Target, an Smr domain-containing protein from Brachyspira (possibly a single domain of it): MLNKYDFHGKSAKETKLELINILETLINNNFSNSIEIVFGRGLHSINNKPILRHVVIRVVKKYKKIGHIKKYFLRKRTLGGSIIVRLYNQ

Starting binder, a 117-residue nanobody (VHH): QVQLQESGGGLVQAGGSLRLSCAASGSTLLFYRVGWYRQAPGKQRELVAVIEGRETKYADSVKGRFTISRDNAKNTVYLQMDSLRPEDTAVYYCNAERVADPSLDYWGQGTQVTVSS

Structure prediction before any mutation:
Amino acid sequence: MLNKYDFHGKSAKETKLELINILETLINNNFSNSIEIVFGRGLHSINNKPILRHVVIRVVKKYKKIGHIKKYFLRKRTLGGSIIVRLYNQ
Amino acid sequence: QVQLQESGGGLVQAGGSLRLSCAASGSTLLFYRVGWYRQAPGKQRELVAVIEGRETKYADSVKGRFTISRDNAKNTVYLQMDSLRPEDTAVYYCNAERVADPSLDYWGQGTQVTVSS
């Protein structure tokens, strides 16, 4: 069972700030398991843009670059409506 | 929210070495891109070195002479300055820019480095 963080229905700004806080809290507490970040596929938005997906991936990429995330991938079971993130144990 | 304190500056003869330290409190530097900048009298502040994760970058004027490094356990970033020249004389500032939100950055108050000929 993965710890799940659901941002469906939140603004891009809320999602960015809350996700940053969640990731930093987990990393500071040496959490080393996988989490799921849910944002939805964006199919019901104006222009069908997956705005939250891009926000989430941009944040996750930054934390991967600085060495705190081992890997991440879109979850096929949610048809790209969520991402699985494996945090790096130190 | 992050407080940065530089130390290690001083007066040194040309050819000498100094190590600057940038100690952080209030938050961990684990999530920051940390840079050293310098400003000489009458000049604009310039980037000297930056560390982000395991990647480092240097100004051309200091490559091969300066080394930036990080000690996460001490929440401190260092600038080892070797083969110092009079033109390295400046106030050196530490900057921490939040990787996930670059609009959030913090500066130390600076430390003076003076290199005599």

The site was largely helical. On the target it comprised Lys16, Leu17, Ile20, Glu24, Ile27 and Asn28 in one helical stretch, Lys62, Tyr63, Lys65 and Ile66 in another, and His68 in a loop. Nanobody residues were numbered sequentially along the chain, not by an antibody scheme. All structures, and every gain, loss or lack of change described here, were estimated by computation and were not measured.

In the starting model, the binder's CDR1 placed Leu30 against target His68, and Phe31 against target Glu24, Ile27, Asn28, Tyr63 and His68. From CDR2, Glu52 formed a salt bridge with the target's Lys65 and touched its Ile66. From CDR3, Arg98 paired with target Glu24, Val99 lay on target Lys62 and Ile66, and Ala100 met target Ile20 and Tyr63. Each trial introduced one mutation into the working design, the best binder up to that point, and was compared with it.

Trial 1 changed alanine 100 to tyrosine, and the variant ranked about the same. The larger side chain kept alanine's contacts with target Ile20 and Tyr63 and extended to Lys16 and Lys62, while binder Arg54 came to rest on target Tyr88. There was evidently room for an aromatic ring, but the added contact brought no net benefit, and alanine was retained.

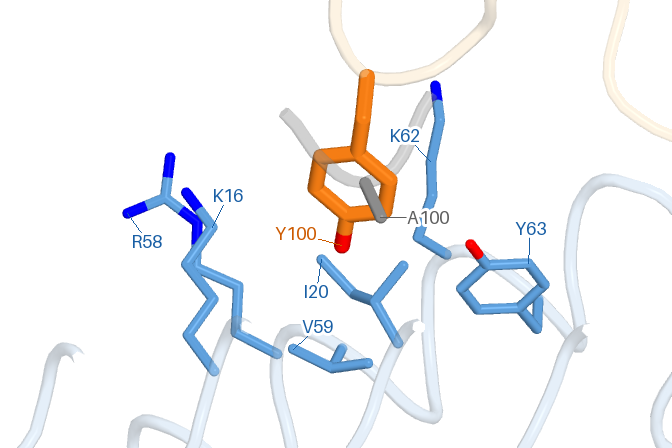
Alanine 100 to tyrosine, with the old side chain in gray, the new one in orange and target residues, including Lys16, Ile20, Lys62 and Tyr63, in blue. These views use one predicted model apiece and draw its polar contacts as dashes; the description keeps to bonds found in a majority of the models.

In trial 2, proline 102 to threonine was computed to be neutral. This CDR3 proline had only grazed target Lys62, and threonine made no persistent contact, so little seemed to be at stake for either residue. Proline stayed.

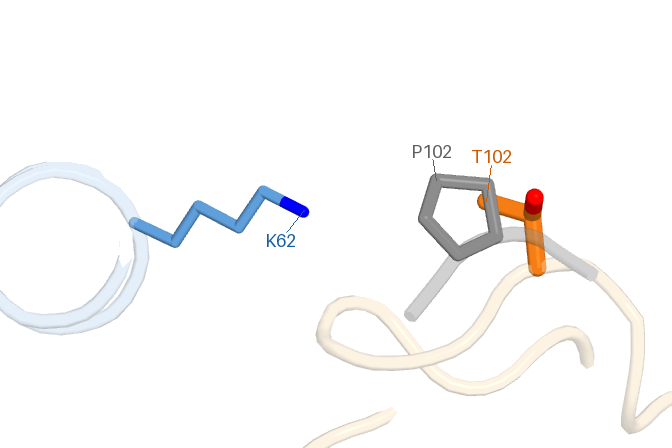
Proline 102 to threonine, shown with target Lys62.

Trial 3, phenylalanine 31 to histidine, was predicted to bind far worse. Phenylalanine had spanned the target from Glu24 and Ile27 to Tyr63 and His68, whereas the variant could not be placed on the target with confidence. Histidine is also aromatic but is smaller and more polar, and it may have been a poor partner for Ile27 and Tyr63.

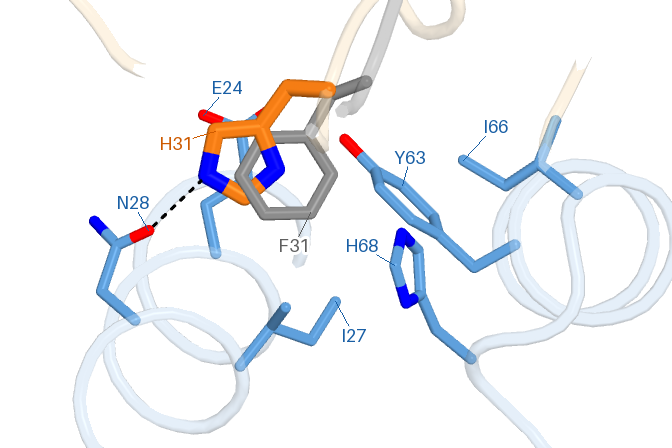
Phenylalanine 31 to histidine, among target Glu24, Ile27, Asn28, Tyr63 and His68.

Phenylalanine 31 to threonine, in trial 4, left the ranking essentially unchanged. Threonine still met target Glu24, Ile27 and Tyr63 but did not reach Asn28 or His68. Meanwhile, binder Thr28 gained a hydrogen bond to target Asn28, and binder Leu30 settled against target Ile27. These neighbors may have made up for the missing ring. The working design kept phenylalanine.

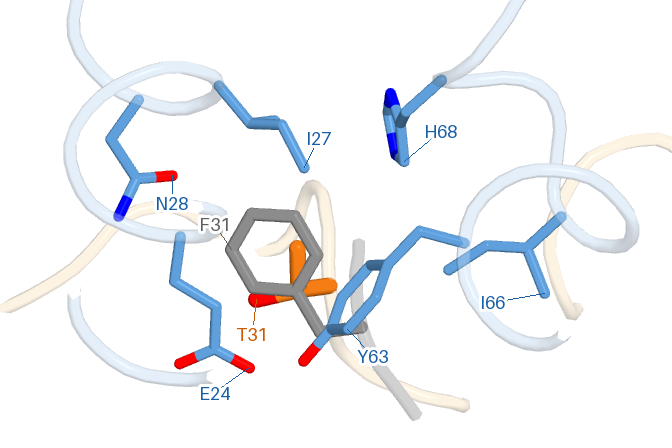
Phenylalanine 31 to threonine, with target Glu24, Ile27, Asn28, Tyr63 and His68 nearby.

In trial 5, phenylalanine 31 to arginine was computed to be strongly unfavorable. The ring's broad contact gave way to a complex with no reliable geometry. Although target Glu24 offered an opposite charge, a charged group beside Ile27 and Tyr63 probably cost more than any pairing could return.

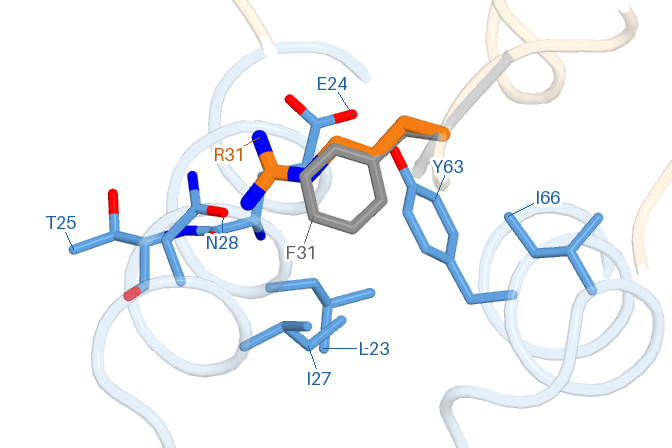
Phenylalanine 31 to arginine, laid onto the earlier design's pose near target Glu24, Ile27, Asn28 and Tyr63.

Trial 6 changed leucine 30 to threonine, which ranked better. The backbone hydrogen bond to target His68 persisted, leucine's packing against that residue disappeared, and binder Thr28 gained a hydrogen bond to target Asn28. A smaller, polar side chain may have let CDR1 sit more comfortably at this polar edge of the site. Thr30 entered the working design.

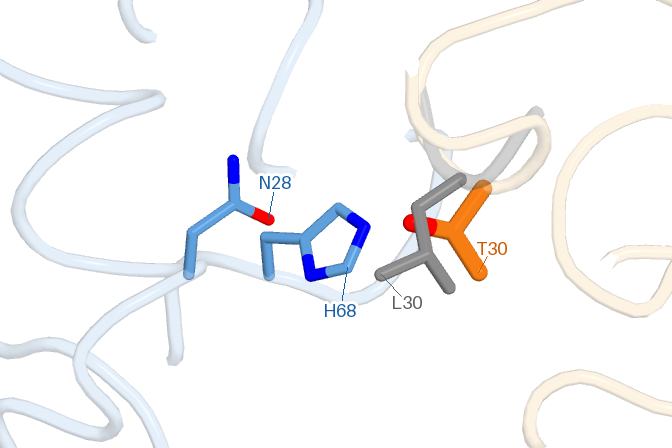
Leucine 30 to threonine, beside target Asn28 and His68.

With glutamate 52 to valine, in trial 7, the nanobody was predicted to bind worse. The short, uncharged valine could not form the salt bridge to target Lys65 and only brushed Ile66. The bond from binder Thr28 to target Asn28 also went, as did a salt bridge that the working design made from Asp101 to target Lys16. The penalty may therefore have reflected a wider loosening of the interface, and glutamate was kept.

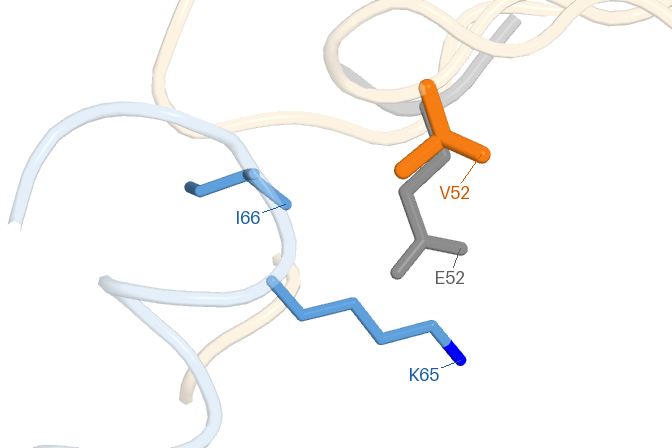
Glutamate 52 to valine, next to target Lys65 and Ile66.

Trial 8 introduced phenylalanine 31 to histidine again, now alongside Thr30, and it ranked far worse. As before, the ring's contacts were replaced by no dependable binding arrangement. The altered neighbor had not made the site any more accepting of histidine.

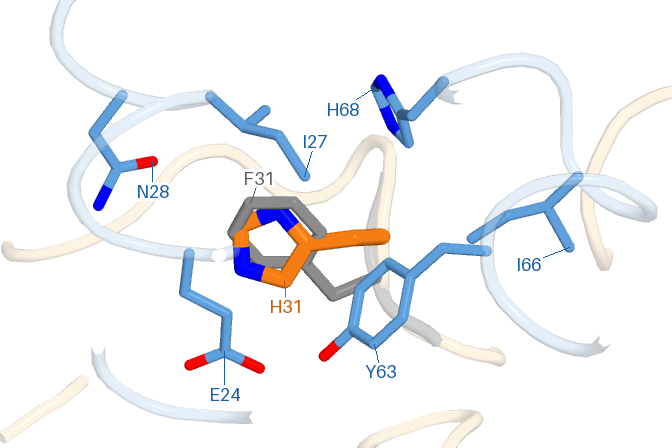
Phenylalanine 31 to histidine in the Thr30 background, with target Glu24, Ile27, Asn28, Tyr63 and His68.

Phenylalanine 31 to lysine, in trial 9, was computed to be highly unfavorable. The position of the binder on the target again became uncertain. Like arginine, lysine brought a flexible, positively charged chain to a surface that had held a flat, nonpolar ring, and the nearby target Glu24 apparently did not compensate.

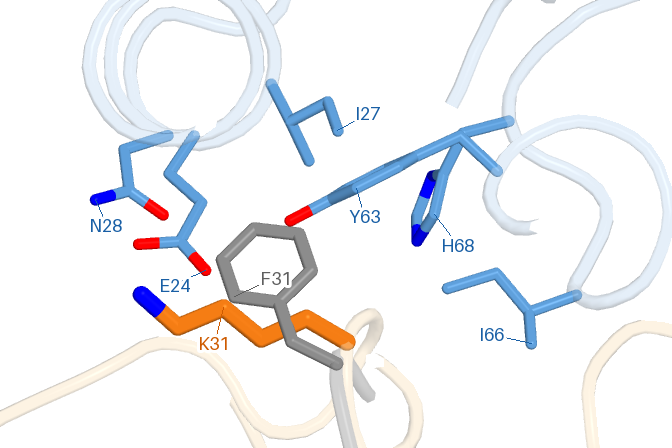
Phenylalanine 31 to lysine, near target Glu24, Ile27, Asn28, Tyr63 and His68.

In trial 10, phenylalanine 31 to leucine ranked worse. Leucine held on to target Glu24, Ile27 and Tyr63 but not Asn28 or His68. Binder Thr30 now leaned on His68, and binder Thr28 bonded to target Asn28 through a backbone group instead. Farther away, the binder's Glu52 lost its salt bridge to target Lys65, and its Val99 left target Lys62. Hydrophobicity alone thus seemed insufficient. Threonine had touched the same target residues without penalty, albeit in the Leu30 background, so the direct contacts did not fully explain the result.

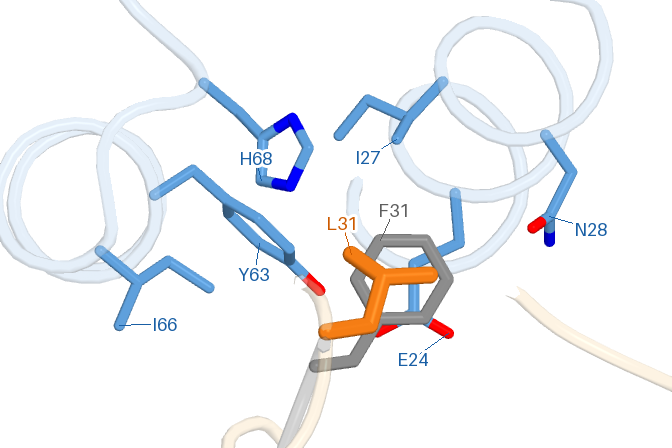
Phenylalanine 31 to leucine, among target Glu24, Ile27, Asn28, Tyr63 and His68.

Trial 11 changed alanine 100 to glutamate, and the variant was predicted to bind much worse. Alanine had nestled against target Ile20 and Tyr63, but with glutamate no trustworthy complex emerged. Since tyrosine had been tolerated, size was an unlikely cause. More plausibly, a carboxylate was unwelcome on this nonpolar patch, close to the target's own Glu24.

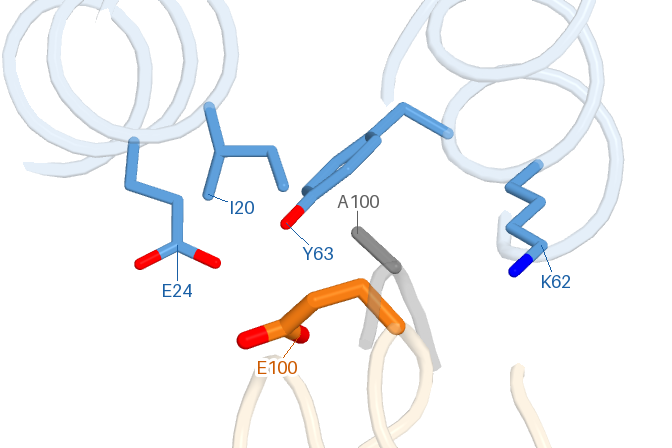
Alanine 100 to glutamate, with target Ile20, Glu24, Lys62 and Tyr63.

Threonine 28 to asparagine, in trial 12, was computed to be favorable. Both the old and the new binder residue hydrogen-bonded to the target's Asn28, so the contacts gave no clear explanation. An amide reaches farther than threonine's hydroxyl and may have offered better bonding geometry. The mutation was carried forward with Thr30.

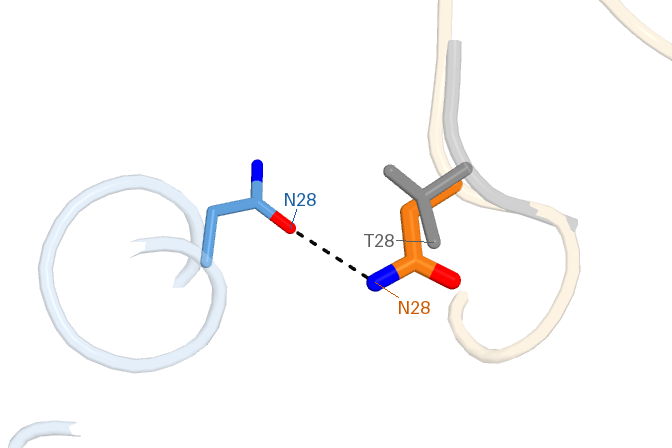
Binder threonine 28 to asparagine, opposite the target's Asn28.

In trial 13, aspartate 105 to threonine made no appreciable difference to the ranking. Neither side chain at this CDR3 position engaged the target consistently. Binder Asp101 lost both its packing and its salt bridge with target Lys16, which suggested that this pairing contributed little. The mutation was not adopted.

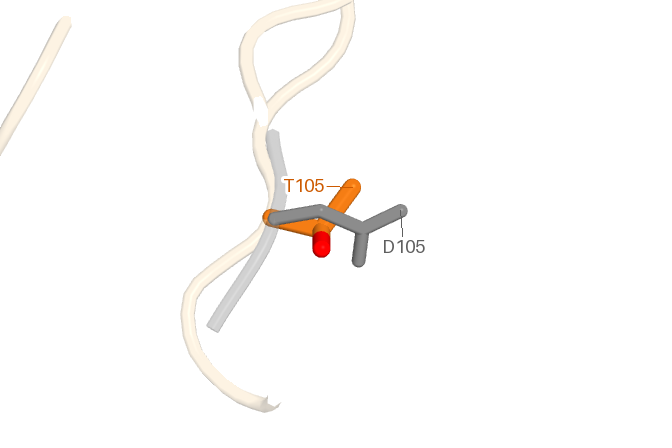
Aspartate 105 to threonine, with no target residue close enough to be drawn.

Trial 14, phenylalanine 31 to asparagine, ranked far worse. Asparagine stayed against target Glu24 and made hydrogen bonds to target Asn28 and His68, but it lost the contacts with Ile27 and Tyr63. The new polar bonds apparently could not replace that packing, which phenylalanine, threonine and leucine had all preserved.

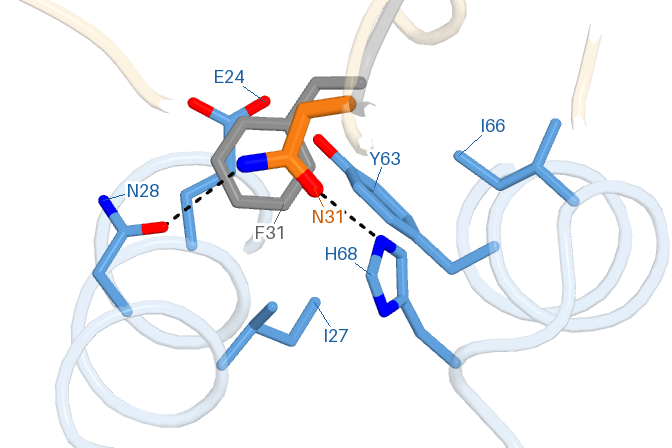
Phenylalanine 31 to asparagine, shown with target Glu24, Ile27, Asn28, Tyr63 and His68.

With arginine 98 to histidine, in trial 15, the nanobody was predicted to bind better. The salt bridge to target Glu24 became a hydrogen bond, and the ring added a contact with target Ile20. A compact side chain that served both a polar and a nonpolar neighbor may have suited this spot better than a long, charged one. The gain came despite losing the backbone bond from binder Thr30 to target His68, the salt bridge from binder Glu52 to target Lys65, and the contact of binder Val99 with target Lys62. His98 joined the working design.

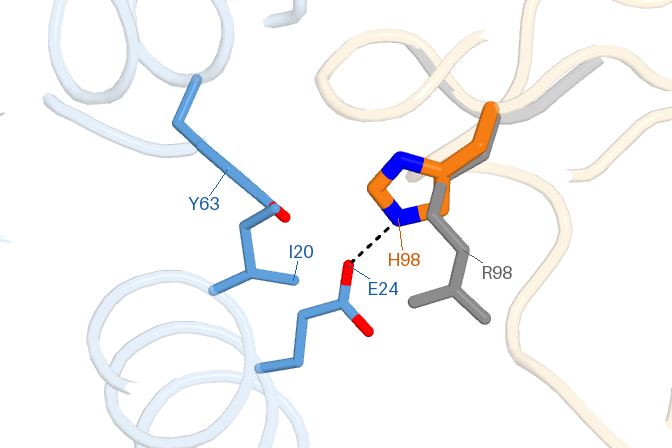
Arginine 98 to histidine, near target Ile20, Glu24 and Tyr63.

Threonine 56 to isoleucine, in trial 16, was computed to have little effect. This CDR2 position had no lasting contact with the target before or after. The salt bridge from binder Glu52 to target Lys65 returned without improving the ranking, another sign that it was not decisive by itself. Threonine was retained.

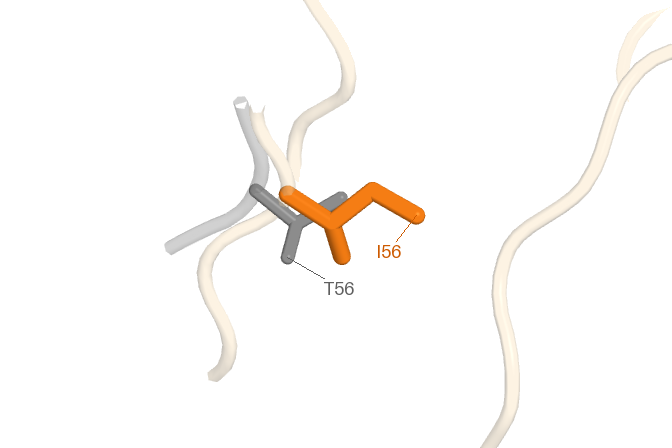
Threonine 56 to isoleucine, with no target residue within drawing range.

The best design overall was that of trial 15, combining leucine 30 to threonine, threonine 28 to asparagine and arginine 98 to histidine. It ranked far better than the starting nanobody, and its interface was predicted with confidence.

Final binder: QVQLQESGGGLVQAGGSLRLSCAASGSNLTFYRVGWYRQAPGKQRELVAVIEGRETKYADSVKGRFTISRDNAKNTVYLQMDSLRPEDTAVYYCNAEHVADPSLDYWGQGTQVTVSS

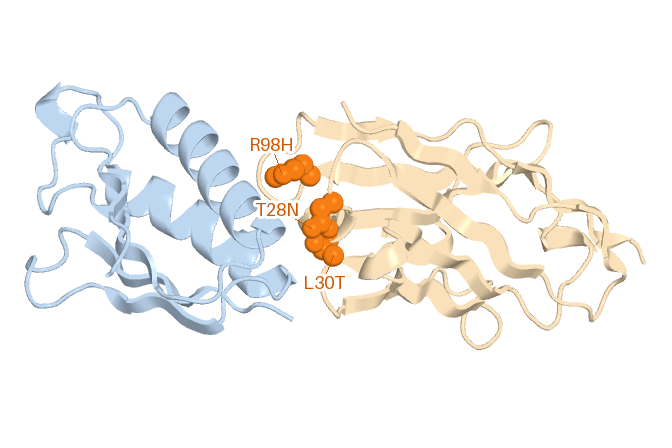
The whole final complex, with the target in pale blue, the binder in pale orange and the side chains that differ from the start as orange spheres.

Taken together, the predictions favored nonpolar packing on the target's Ile20, Ile27, Tyr63 and Ile66, bordered by hydrogen bonds. Binder Phe31 made the broadest contact, covering target Ile27 and Tyr63 and reaching Glu24, Asn28 and His68, and only threonine matched it among the replacements tried. Position 100 suited an uncharged residue on target Ile20 and Tyr63, with alanine sufficient and tyrosine tolerated. Binder Val99 and Glu52 both rested on target Ile66, and binder Asp101 lay against target Lys16. Compact polar side chains were preferred around this core: binder Asn28 bonded to target Asn28, Thr30 to target His68, and His98 to target Glu24 while also touching Ile20. Individual salt bridges appeared dispensable, and the mutations at binder positions 102, 105 and 56 offered nothing. The predictions argued most strongly against histidine, asparagine, lysine or arginine at binder position 31 and glutamate at 100, and less strongly against leucine at 31 and valine at 52.